# Mutations in a minibinder against a Roseovarius DUF6455 domain-containing protein

Target, a DUF6455 domain-containing protein from Roseovarius: MTNVTFKKHADLVDRMANTLGVDLEEVMMEGRMTMDQLGDAVLSCTGCSCPGDCETWLAARQGSADEAPDYCRNADMLVRLREGKTA

Starting minibinder: MSRVDRLFAMLIMRALENLEMGRASSRKARHFPAMAEEMLGEPGLSESDRRMAERVYRKARRVL

The predicted pose of the binder on its target:
């Protein structure tokens, strides 16, 4: 098993989106986010140095929060998506 | 099939499409072999997904 990181970070991106009120599959079906942009978001997430802090933060929010943590590289994109904009 | 499994499969499929259309930059393509290897390690991987991941692995190596 050379790298399980991509699936883990796809999960983190998806969980962060849900916590901020964004359904990524719905957004993609509406044409507001492309598969290339999803890939870019996951790659950005793999560059994060604090995934453990991210998991702890997600658990503490119980699926709902107004803002992402300061360290989240996808925060601005997710907020735009929540506002009905494109990624 | 779980939601994260669907998202991961979409990433692999898009990587292959970009490689076949000649649109994958070397910077992004560096990540594709590891992504493909991760999918190939999945339990219960379908034959179709396996062939797709193997093709991603081979094509990405050619642009690196």
């Amino acid at each position: 098993m050379t790298n399980v990181t991509f699936k883990k970070h796809a999960d983190l991106v998806d969980r962060m989106a849900n916590t901020l009120g964004v359904d990524l599959e719905e957004v993609m079906m509406e044409g507001r986010m492309t598969m290339d942009q999803l890939g870019d978001a996951v790659l950005s997430c793999t560059g994060c140095s604090c995934p453990g802090d991210c998991e702890t933060w997600l658990a503490a929010r119980q699926g709902s929060a107004d803002e992402a943590p300061d360290y989240c590289r996808n925060a601005d994109m997710l907020v735009r998506l929540r506002e009905g904009k494109t990624a | 099939m779980s939601r994260v499994d669907r998202l991961f499969a979409m990433l692999i499929m898009r990587a292959l499409e970009n490689l076949e259309m000649g649109r994958a930059s070397s910077r992004k393509a560096r990540h594709f072999p590891a992504m493909a290897e991760e999918m190939l390690g999945e339990p219960g991987l379908s034959e179709s997904d396996r062939r797709m991941a193997e093709r991603v692995y081979r094509k990405a190596r050619r642009v690196l």

All structures and outcomes here were computed predictions, untested by experiment.

## Variant 1: p.Leu7Ala and p.Glu38Leu

The starting design served as the reference until a variant improved on it. Its Leu7, in helix 1, lay against target Asp14, while its Glu38, in helix 2, touched target Phe6 and hydrogen-bonded to the backbone of target Phe6 and Lys7. With p.Leu7Ala and p.Glu38Leu, predicted binding went down sharply. No reliable pose emerged. Alanine offered less packing surface and leucine no side-chain hydrogen bonds, so either could have been responsible.

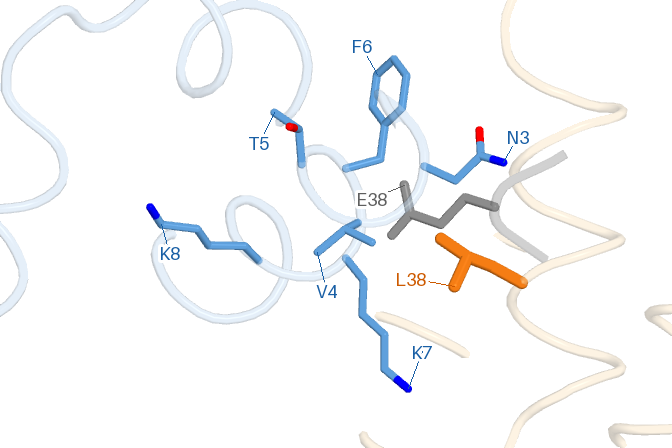
Binder p.Glu38Leu near target Val4, Thr5, Phe6 and Lys7, with the old side chain gray, the new one orange and the target's residues blue. Dashes in these pictures mark polar contacts in a single prediction; only those that persist from model to model count as bonds in the text.

## Variant 2: p.Glu38Arg

Binder Glu38, the partner of the target backbone at Phe6 and Lys7, alone became arginine. Binding was expected to decrease greatly relative to the reference. The binder again could not be placed with confidence. A carboxylate can accept hydrogen bonds from backbone amides, which arginine cannot, and the positive charge may also have repelled target Lys7.

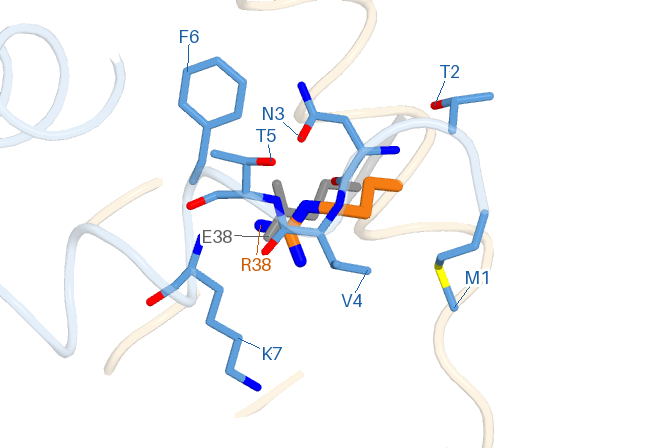
Binder p.Glu38Arg, laid onto the reference pose, with target Met1 through Lys7.

## Variant 3: p.His31Asp

Binder His31, in helix 2, rested on target Phe6 and Leu43. In the prediction, p.His31Asp seemed to hurt binding. Aspartate reached the same residues, but a small charged group was probably a poorer neighbor for these nonpolar side chains than the histidine ring.

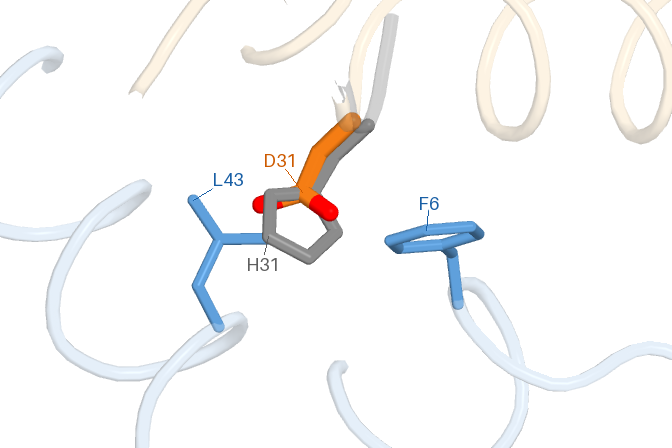
Binder p.His31Asp with target Phe6 and Leu43.

## Variant 4: p.His31Asp and p.Met39Tyr

The mutation of binder His31, beside target Phe6 and Leu43, was paired with one at binder Met39, a helix 2 residue without consistent target contact. Together they were predicted to make a much looser binder than the reference. No dependable pose was found. Since p.His31Asp alone had cost less, the tyrosine probably added to the damage, perhaps by crowding its neighbors.

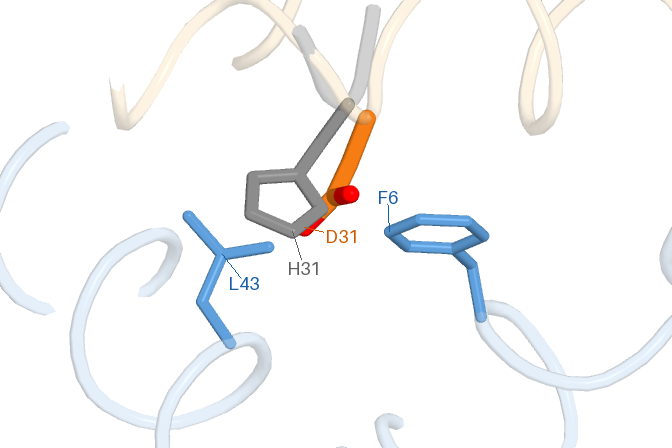
Binder p.His31Asp, laid onto the reference pose, with target Phe6 and Leu43.

## Variant 5: p.Arg14Trp and p.Asn18Gln

In helix 1, binder Arg14 lay against target Met35 and Asp36 and formed a salt bridge with the latter, to which binder Asn18 also hydrogen-bonded. With p.Arg14Trp and p.Asn18Gln, predicted binding went up, and this variant became the reference.

Binder Trp14 kept the arginine's neighbors, extended to target Gly39 and Leu43, and hydrogen-bonded to target Asp36, as did binder Gln18. Binder Val4, Leu11 and Met13 lost some packing. The broad indole plausibly suited the space that glycine left open on the target helix, although the gain could not be assigned to either mutation alone.

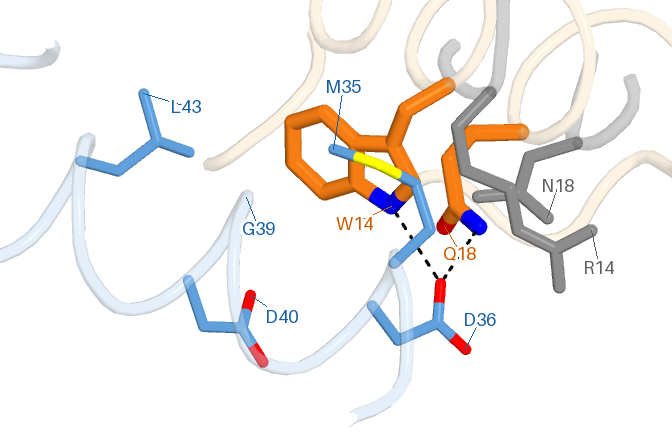
Binder p.Arg14Trp and p.Asn18Gln with target Met35, Asp36, Gly39, Asp40 and Leu43.

## Variant 6: p.Trp14Ile

Binder Trp14, spanning target Met35, Asp36, Gly39 and Leu43, became isoleucine. Binding was expected to decrease relative to the reference. Isoleucine reached only target Met35, and a new salt bridge from binder Arg23 to target Asp36 did not compensate. Hydrophobicity alone appeared insufficient without the indole's reach and hydrogen bond.

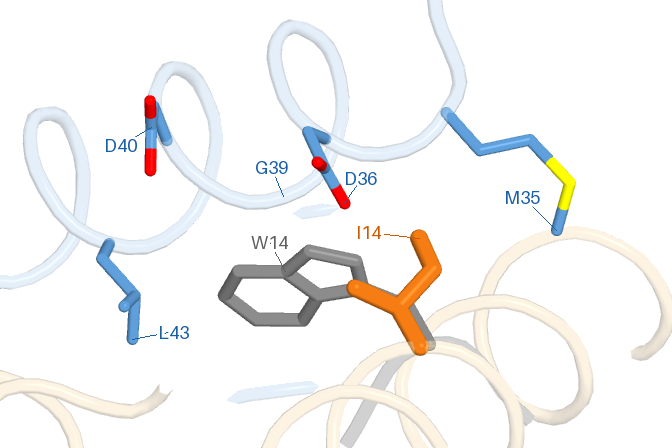
Binder p.Trp14Ile with target Met35, Asp36, Gly39, Asp40 and Leu43.

## Variant 7: p.Met10Leu

Binder Met10, in helix 1, sat against target Met28 and Met35. The mutation p.Met10Leu seemed not to matter for predicted binding, and the reference was kept. Leucine touched target Leu38 instead, apparently trading one nonpolar contact surface for a comparable one.

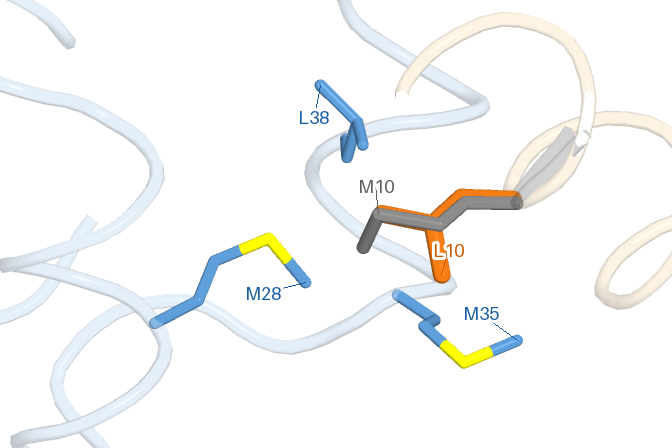
Binder p.Met10Leu with target Met28, Met35 and Leu38.

## Variant 8: p.Arg3Tyr and p.Leu7Met

Binder Arg3, early in helix 1, formed salt bridges with target Asp14, Asp23 and Glu25, and binder Leu7 touched target Asp14. The pair p.Arg3Tyr and p.Leu7Met was predicted to make a looser binder. Tyrosine still lay against target Asp14 and Glu25, without the salt bridges, while methionine added target Ala10 and Leu38. Binder Met10 and Glu42 lost some packing. Removing a positive charge from this acidic cluster was a plausible cause, though it was not isolated.

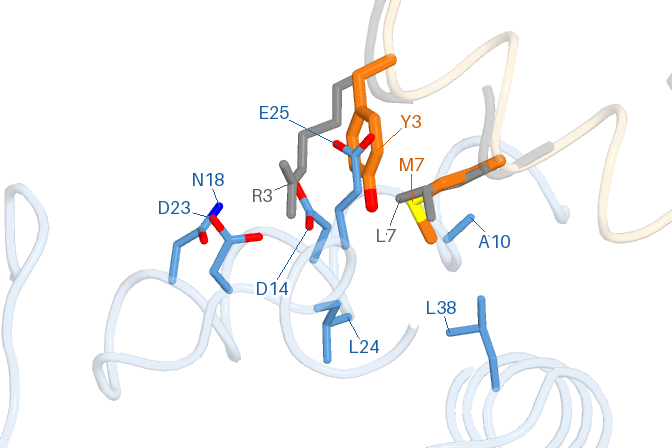
Binder p.Arg3Tyr and p.Leu7Met with target Ala10, Asp14, Asp23, Glu25 and Leu38.

## Variant 9: p.Arg6Trp

Binder Arg6, in helix 1, formed a salt bridge with target Glu25. With p.Arg6Trp, predicted binding went down. Tryptophan merely leaned on that glutamate. Binder Arg3 also lost its packing there, while binder Leu7 gained target Ala10. This acidic site seemed to prefer a countercharge to aromatic bulk.

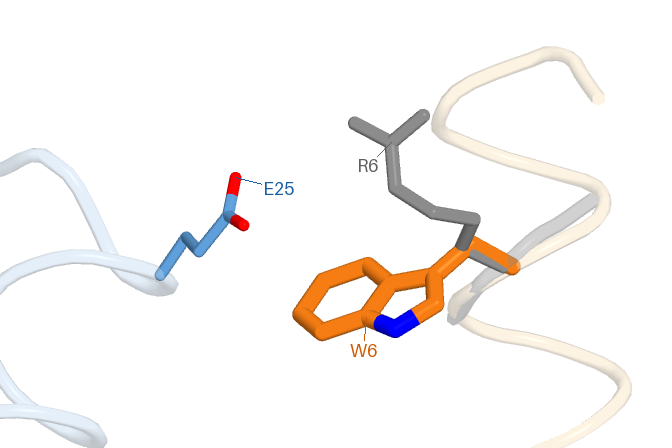
Binder p.Arg6Trp with target Glu25.

## Variant 10: p.Met35Arg

The binder's own Met35, in helix 2, lay against target Phe6. With arginine there, binding was expected to decrease greatly relative to the reference. The model gave no trustworthy pose. Burying a charge in this nonpolar region was probably too costly.

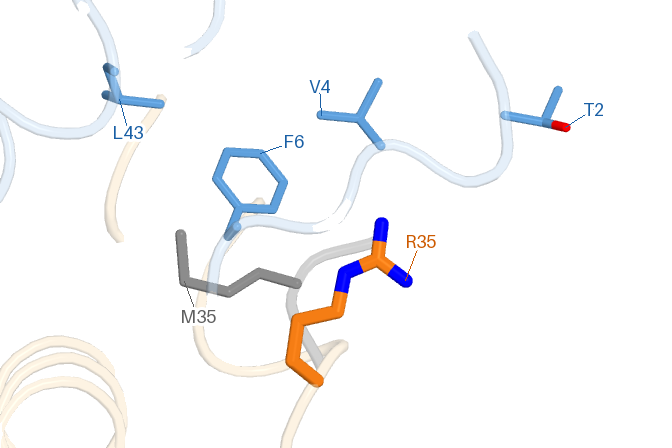
Binder p.Met35Arg with target Thr2, Val4, Phe6 and Leu43.

## Variant 11: p.Phe8Leu and p.Glu42Gln

Binder Phe8, in helix 1, and binder Glu42, in a loop, both touched target Lys7, the glutamate also forming a salt bridge. In the prediction, p.Phe8Leu with p.Glu42Gln seemed to hurt binding badly. Leucine only grazed target Phe6 and Lys7, and glutamine scarcely met the lysine. Losing the ring, the charge or both could have explained the drop.

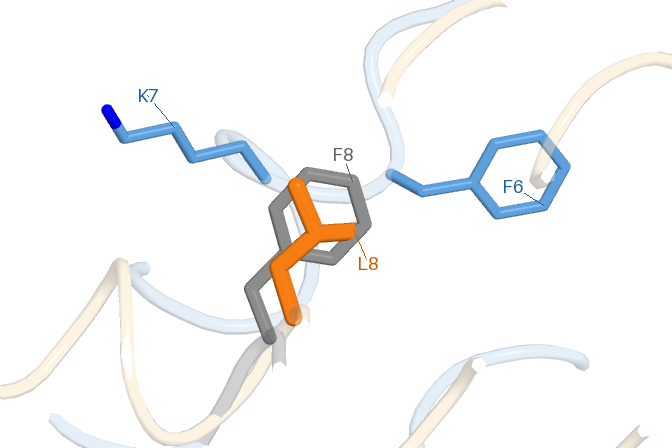
Binder p.Phe8Leu with target Phe6 and Lys7.

## Variant 12: p.Arg3Lys

Binder Arg3, the salt-bridge partner of target Asp14, Asp23 and Glu25, became lysine. The binder was predicted to be neither tighter nor looser, so the reference stayed. Lysine kept the bridges to both aspartates but not to the glutamate, and binder Glu38 lost a hydrogen bond to the backbone of target Thr5. Positive charge appeared to matter more than which side chain supplied it.

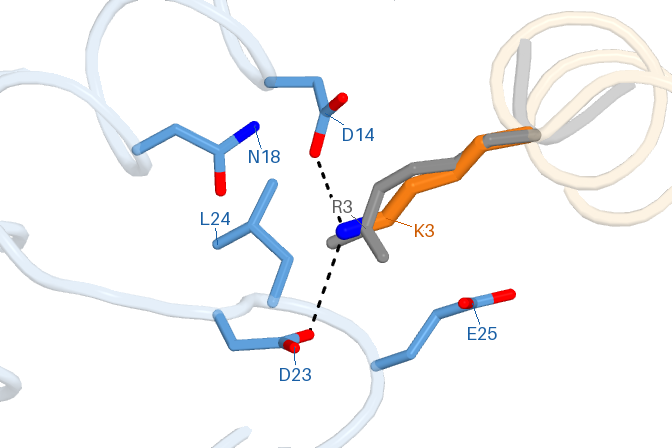
Binder p.Arg3Lys with target Asp14, Asn18, Asp23, Leu24 and Glu25.

## Variant 13: p.Phe8Leu and p.Lys28Ile

Binder Phe8 rested on target Lys7, while binder Lys28, in helix 2, touched target Leu43 and formed a salt bridge with target Asp40. With p.Phe8Leu and p.Lys28Ile, predicted binding went down steeply. Leucine hardly reached the target, and isoleucine kept only the Leu43 contact. Binder Glu38 lost its hold on target Val4 and Thr5, though binder Met10 and Leu11 gained target Leu38. Sharing p.Phe8Leu with variant 11 cast suspicion on that mutation without proving it responsible.

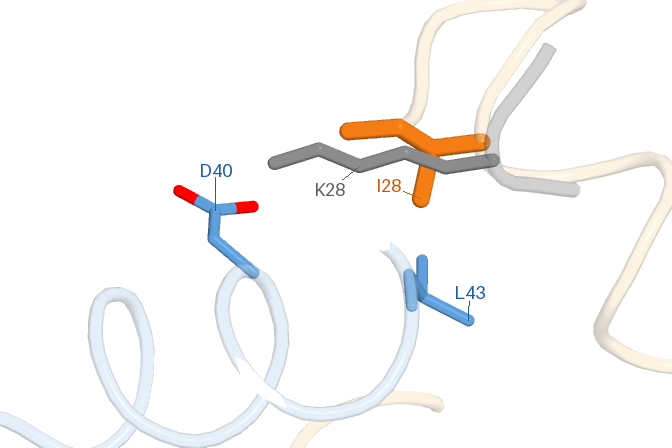
Binder p.Lys28Ile with target Asp40 and Leu43.

## Variant 14: p.Met35Leu and p.Glu42Met

Binder Met35 touched target Phe6, and binder Glu42 paired with target Lys7. With p.Met35Leu and p.Glu42Met, binding was expected to decrease relative to the reference. Leucine preserved the Phe6 contact, whereas methionine only brushed the lysine. Binder Met10 gained target Leu38, and binder Lys28 a salt bridge to target Asp36. The lost pairing with Lys7 was a reasonable suspect, but leucine might also have fitted less well.

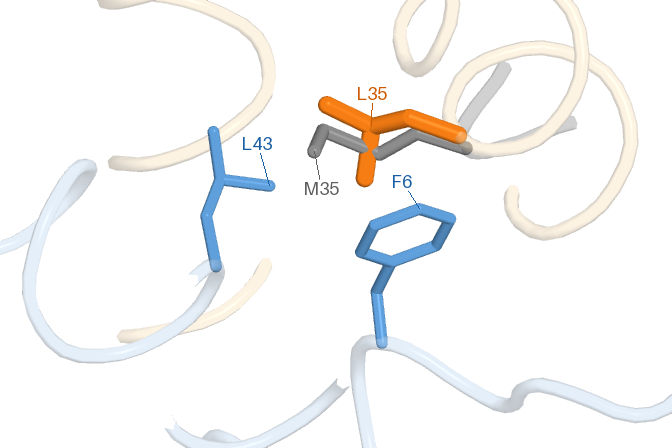
Binder p.Met35Leu with target Phe6 and Leu43.

## Variant 15: p.Phe8Ile

Binder Phe8, lying against target Lys7, alone became isoleucine. This seemed to hurt predicted binding severely. Isoleucine still touched the lysine, so the contacts did not explain the loss. A flat aromatic ring may have covered the lysine or supported the binder's fold better than a branched aliphatic chain.

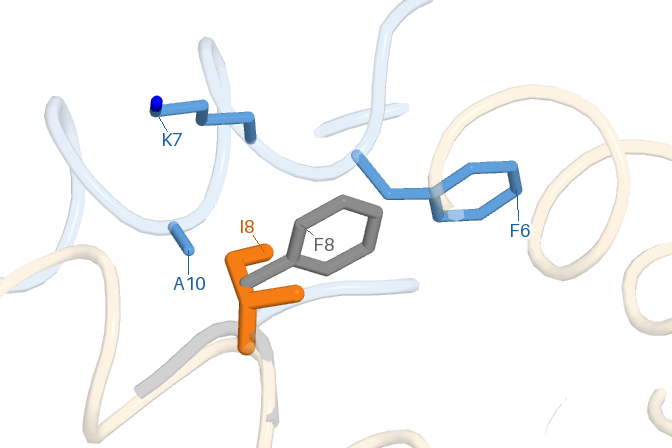
Binder p.Phe8Ile with target Phe6, Lys7 and Ala10.

## Variant 16: p.Gln18Ile

Binder Gln18 hydrogen-bonded to target Asp36. The mutation p.Gln18Ile was predicted to make a tighter binder and was carried into the new reference. Isoleucine had only marginal contact with that aspartate, leaving the gain unexplained by contacts. The hydrogen bond appeared dispensable, as bonds that compete with water often are.

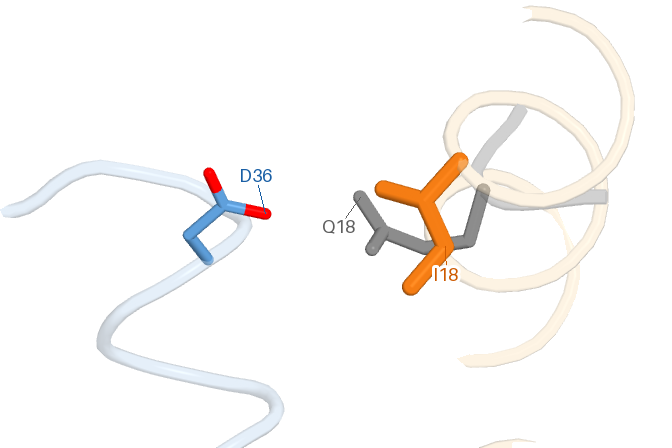
Binder p.Gln18Ile with target Asp36.

## Variant 17: p.Phe8Leu and p.Glu42Asp

Binder Phe8 and Glu42 both met target Lys7, the latter through a salt bridge. With p.Phe8Leu and p.Glu42Asp, predicted binding went down by a wide margin. Leucine still touched the lysine, aspartate kept the bridge, and binder Lys28 gained one to target Asp36. A large loss despite the retained charge again pointed toward the missing ring, although the shorter acid could have contributed.

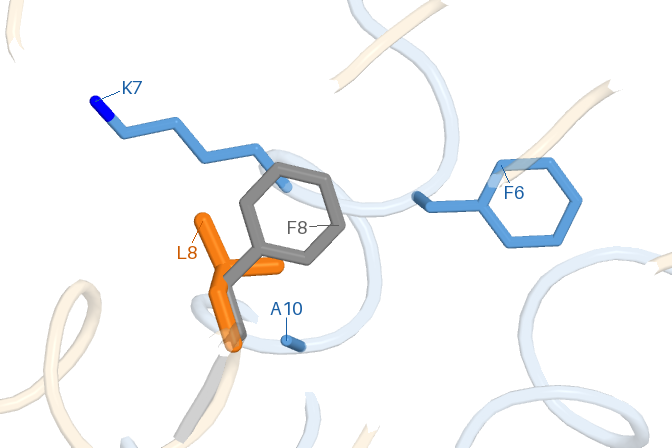
Binder p.Phe8Leu with target Phe6, Lys7 and Ala10.

## Variant 18: p.Leu11Glu

Binder Leu11, in helix 1, sat against target Val42. With glutamate there, binding was expected to decrease greatly relative to the reference. The contact persisted, but it now placed a carboxylate on a nonpolar surface, probably shedding water without gaining a countercharge.

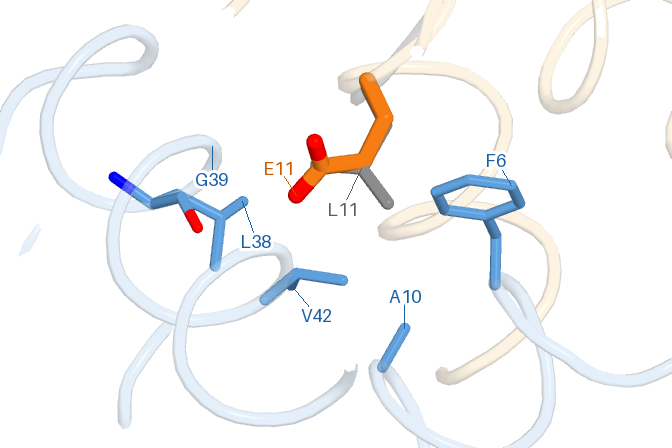
Binder p.Leu11Glu with target Phe6, Ala10, Leu38, Gly39 and Val42.

## Variant 19: p.Pro33Leu

Binder Pro33, within helix 2, had no lasting contact with the target. In the prediction, p.Pro33Leu seemed to help binding, and the variant became the reference.

Leucine also stayed clear of the target, but the interface shifted. Binder Phe8 gained target Val4 and Phe6, and binder Leu11 exchanged target Val42 for Phe6. Binder Trp14 lost target Leu43, and binder His31 lost target Phe6. Proline interrupts helical hydrogen bonding, so its removal may have let helix 2 settle and the binder seat differently.

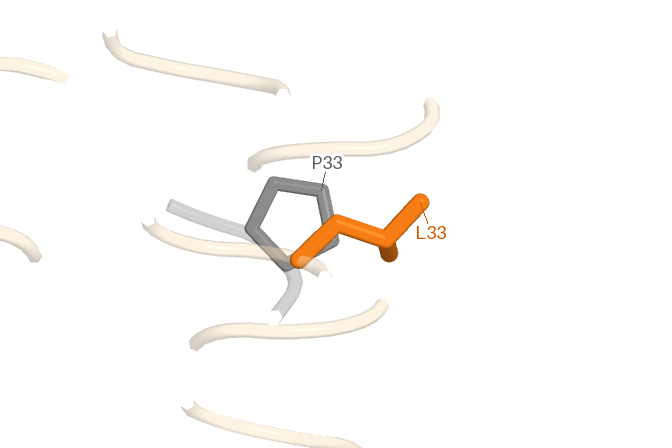
Binder p.Pro33Leu, with no target residue close enough to be drawn.

## The design with p.Arg14Trp, p.Asn18Ile and p.Pro33Leu

Variant 19 was the best overall, with a confidently modelled interface and far better predicted binding than the start.

Final sequence: MSRVDRLFAMLIMWALEILEMGRASSRKARHFLAMAEEMLGEPGLSESDRRMAERVYRKARRVL

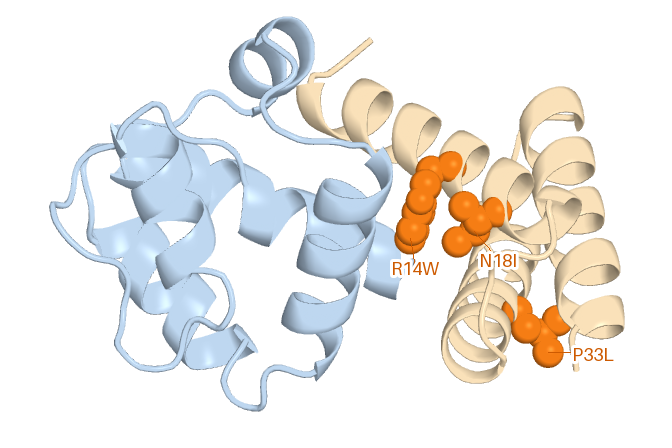
The whole final complex, with the target pale blue, the binder pale orange and side chains that differ from the start as orange spheres.

## What the predictions favored against this target

The predictions favored a nonpolar center flanked by matched charges. At the center, binder Phe8 covered target Val4, Phe6 and Lys7, and every variant lacking it fared far worse. Binder Leu11 and Met35 met target Phe6, and charge was heavily penalized at both positions. Binder position 10 accepted methionine or leucine. At binder position 14, tryptophan outdid isoleucine, covering target Met35 and Gly39 while hydrogen-bonding to Asp36.

At the flanks, the target's Asp14, Asp23 and Glu25 cluster favored arginine or lysine at binder position 3 and arginine at position 6. Binder Glu38 was best kept to hydrogen-bond with the target's N-terminal backbone. Binder Glu42, which ended up doing likewise, and Lys28, paired with target Asp40, looked worth keeping but were never mutated alone.

Away from direct contact, the predictions favored isoleucine over glutamine at binder position 18 and leucine over a mid-helix proline at 33. The changes to avoid were burying charge against the nonpolar patch, including aspartate at binder position 31, stripping positive charge from beside the acidic cluster, and replacing the binder's interface aromatic rings with smaller aliphatic side chains.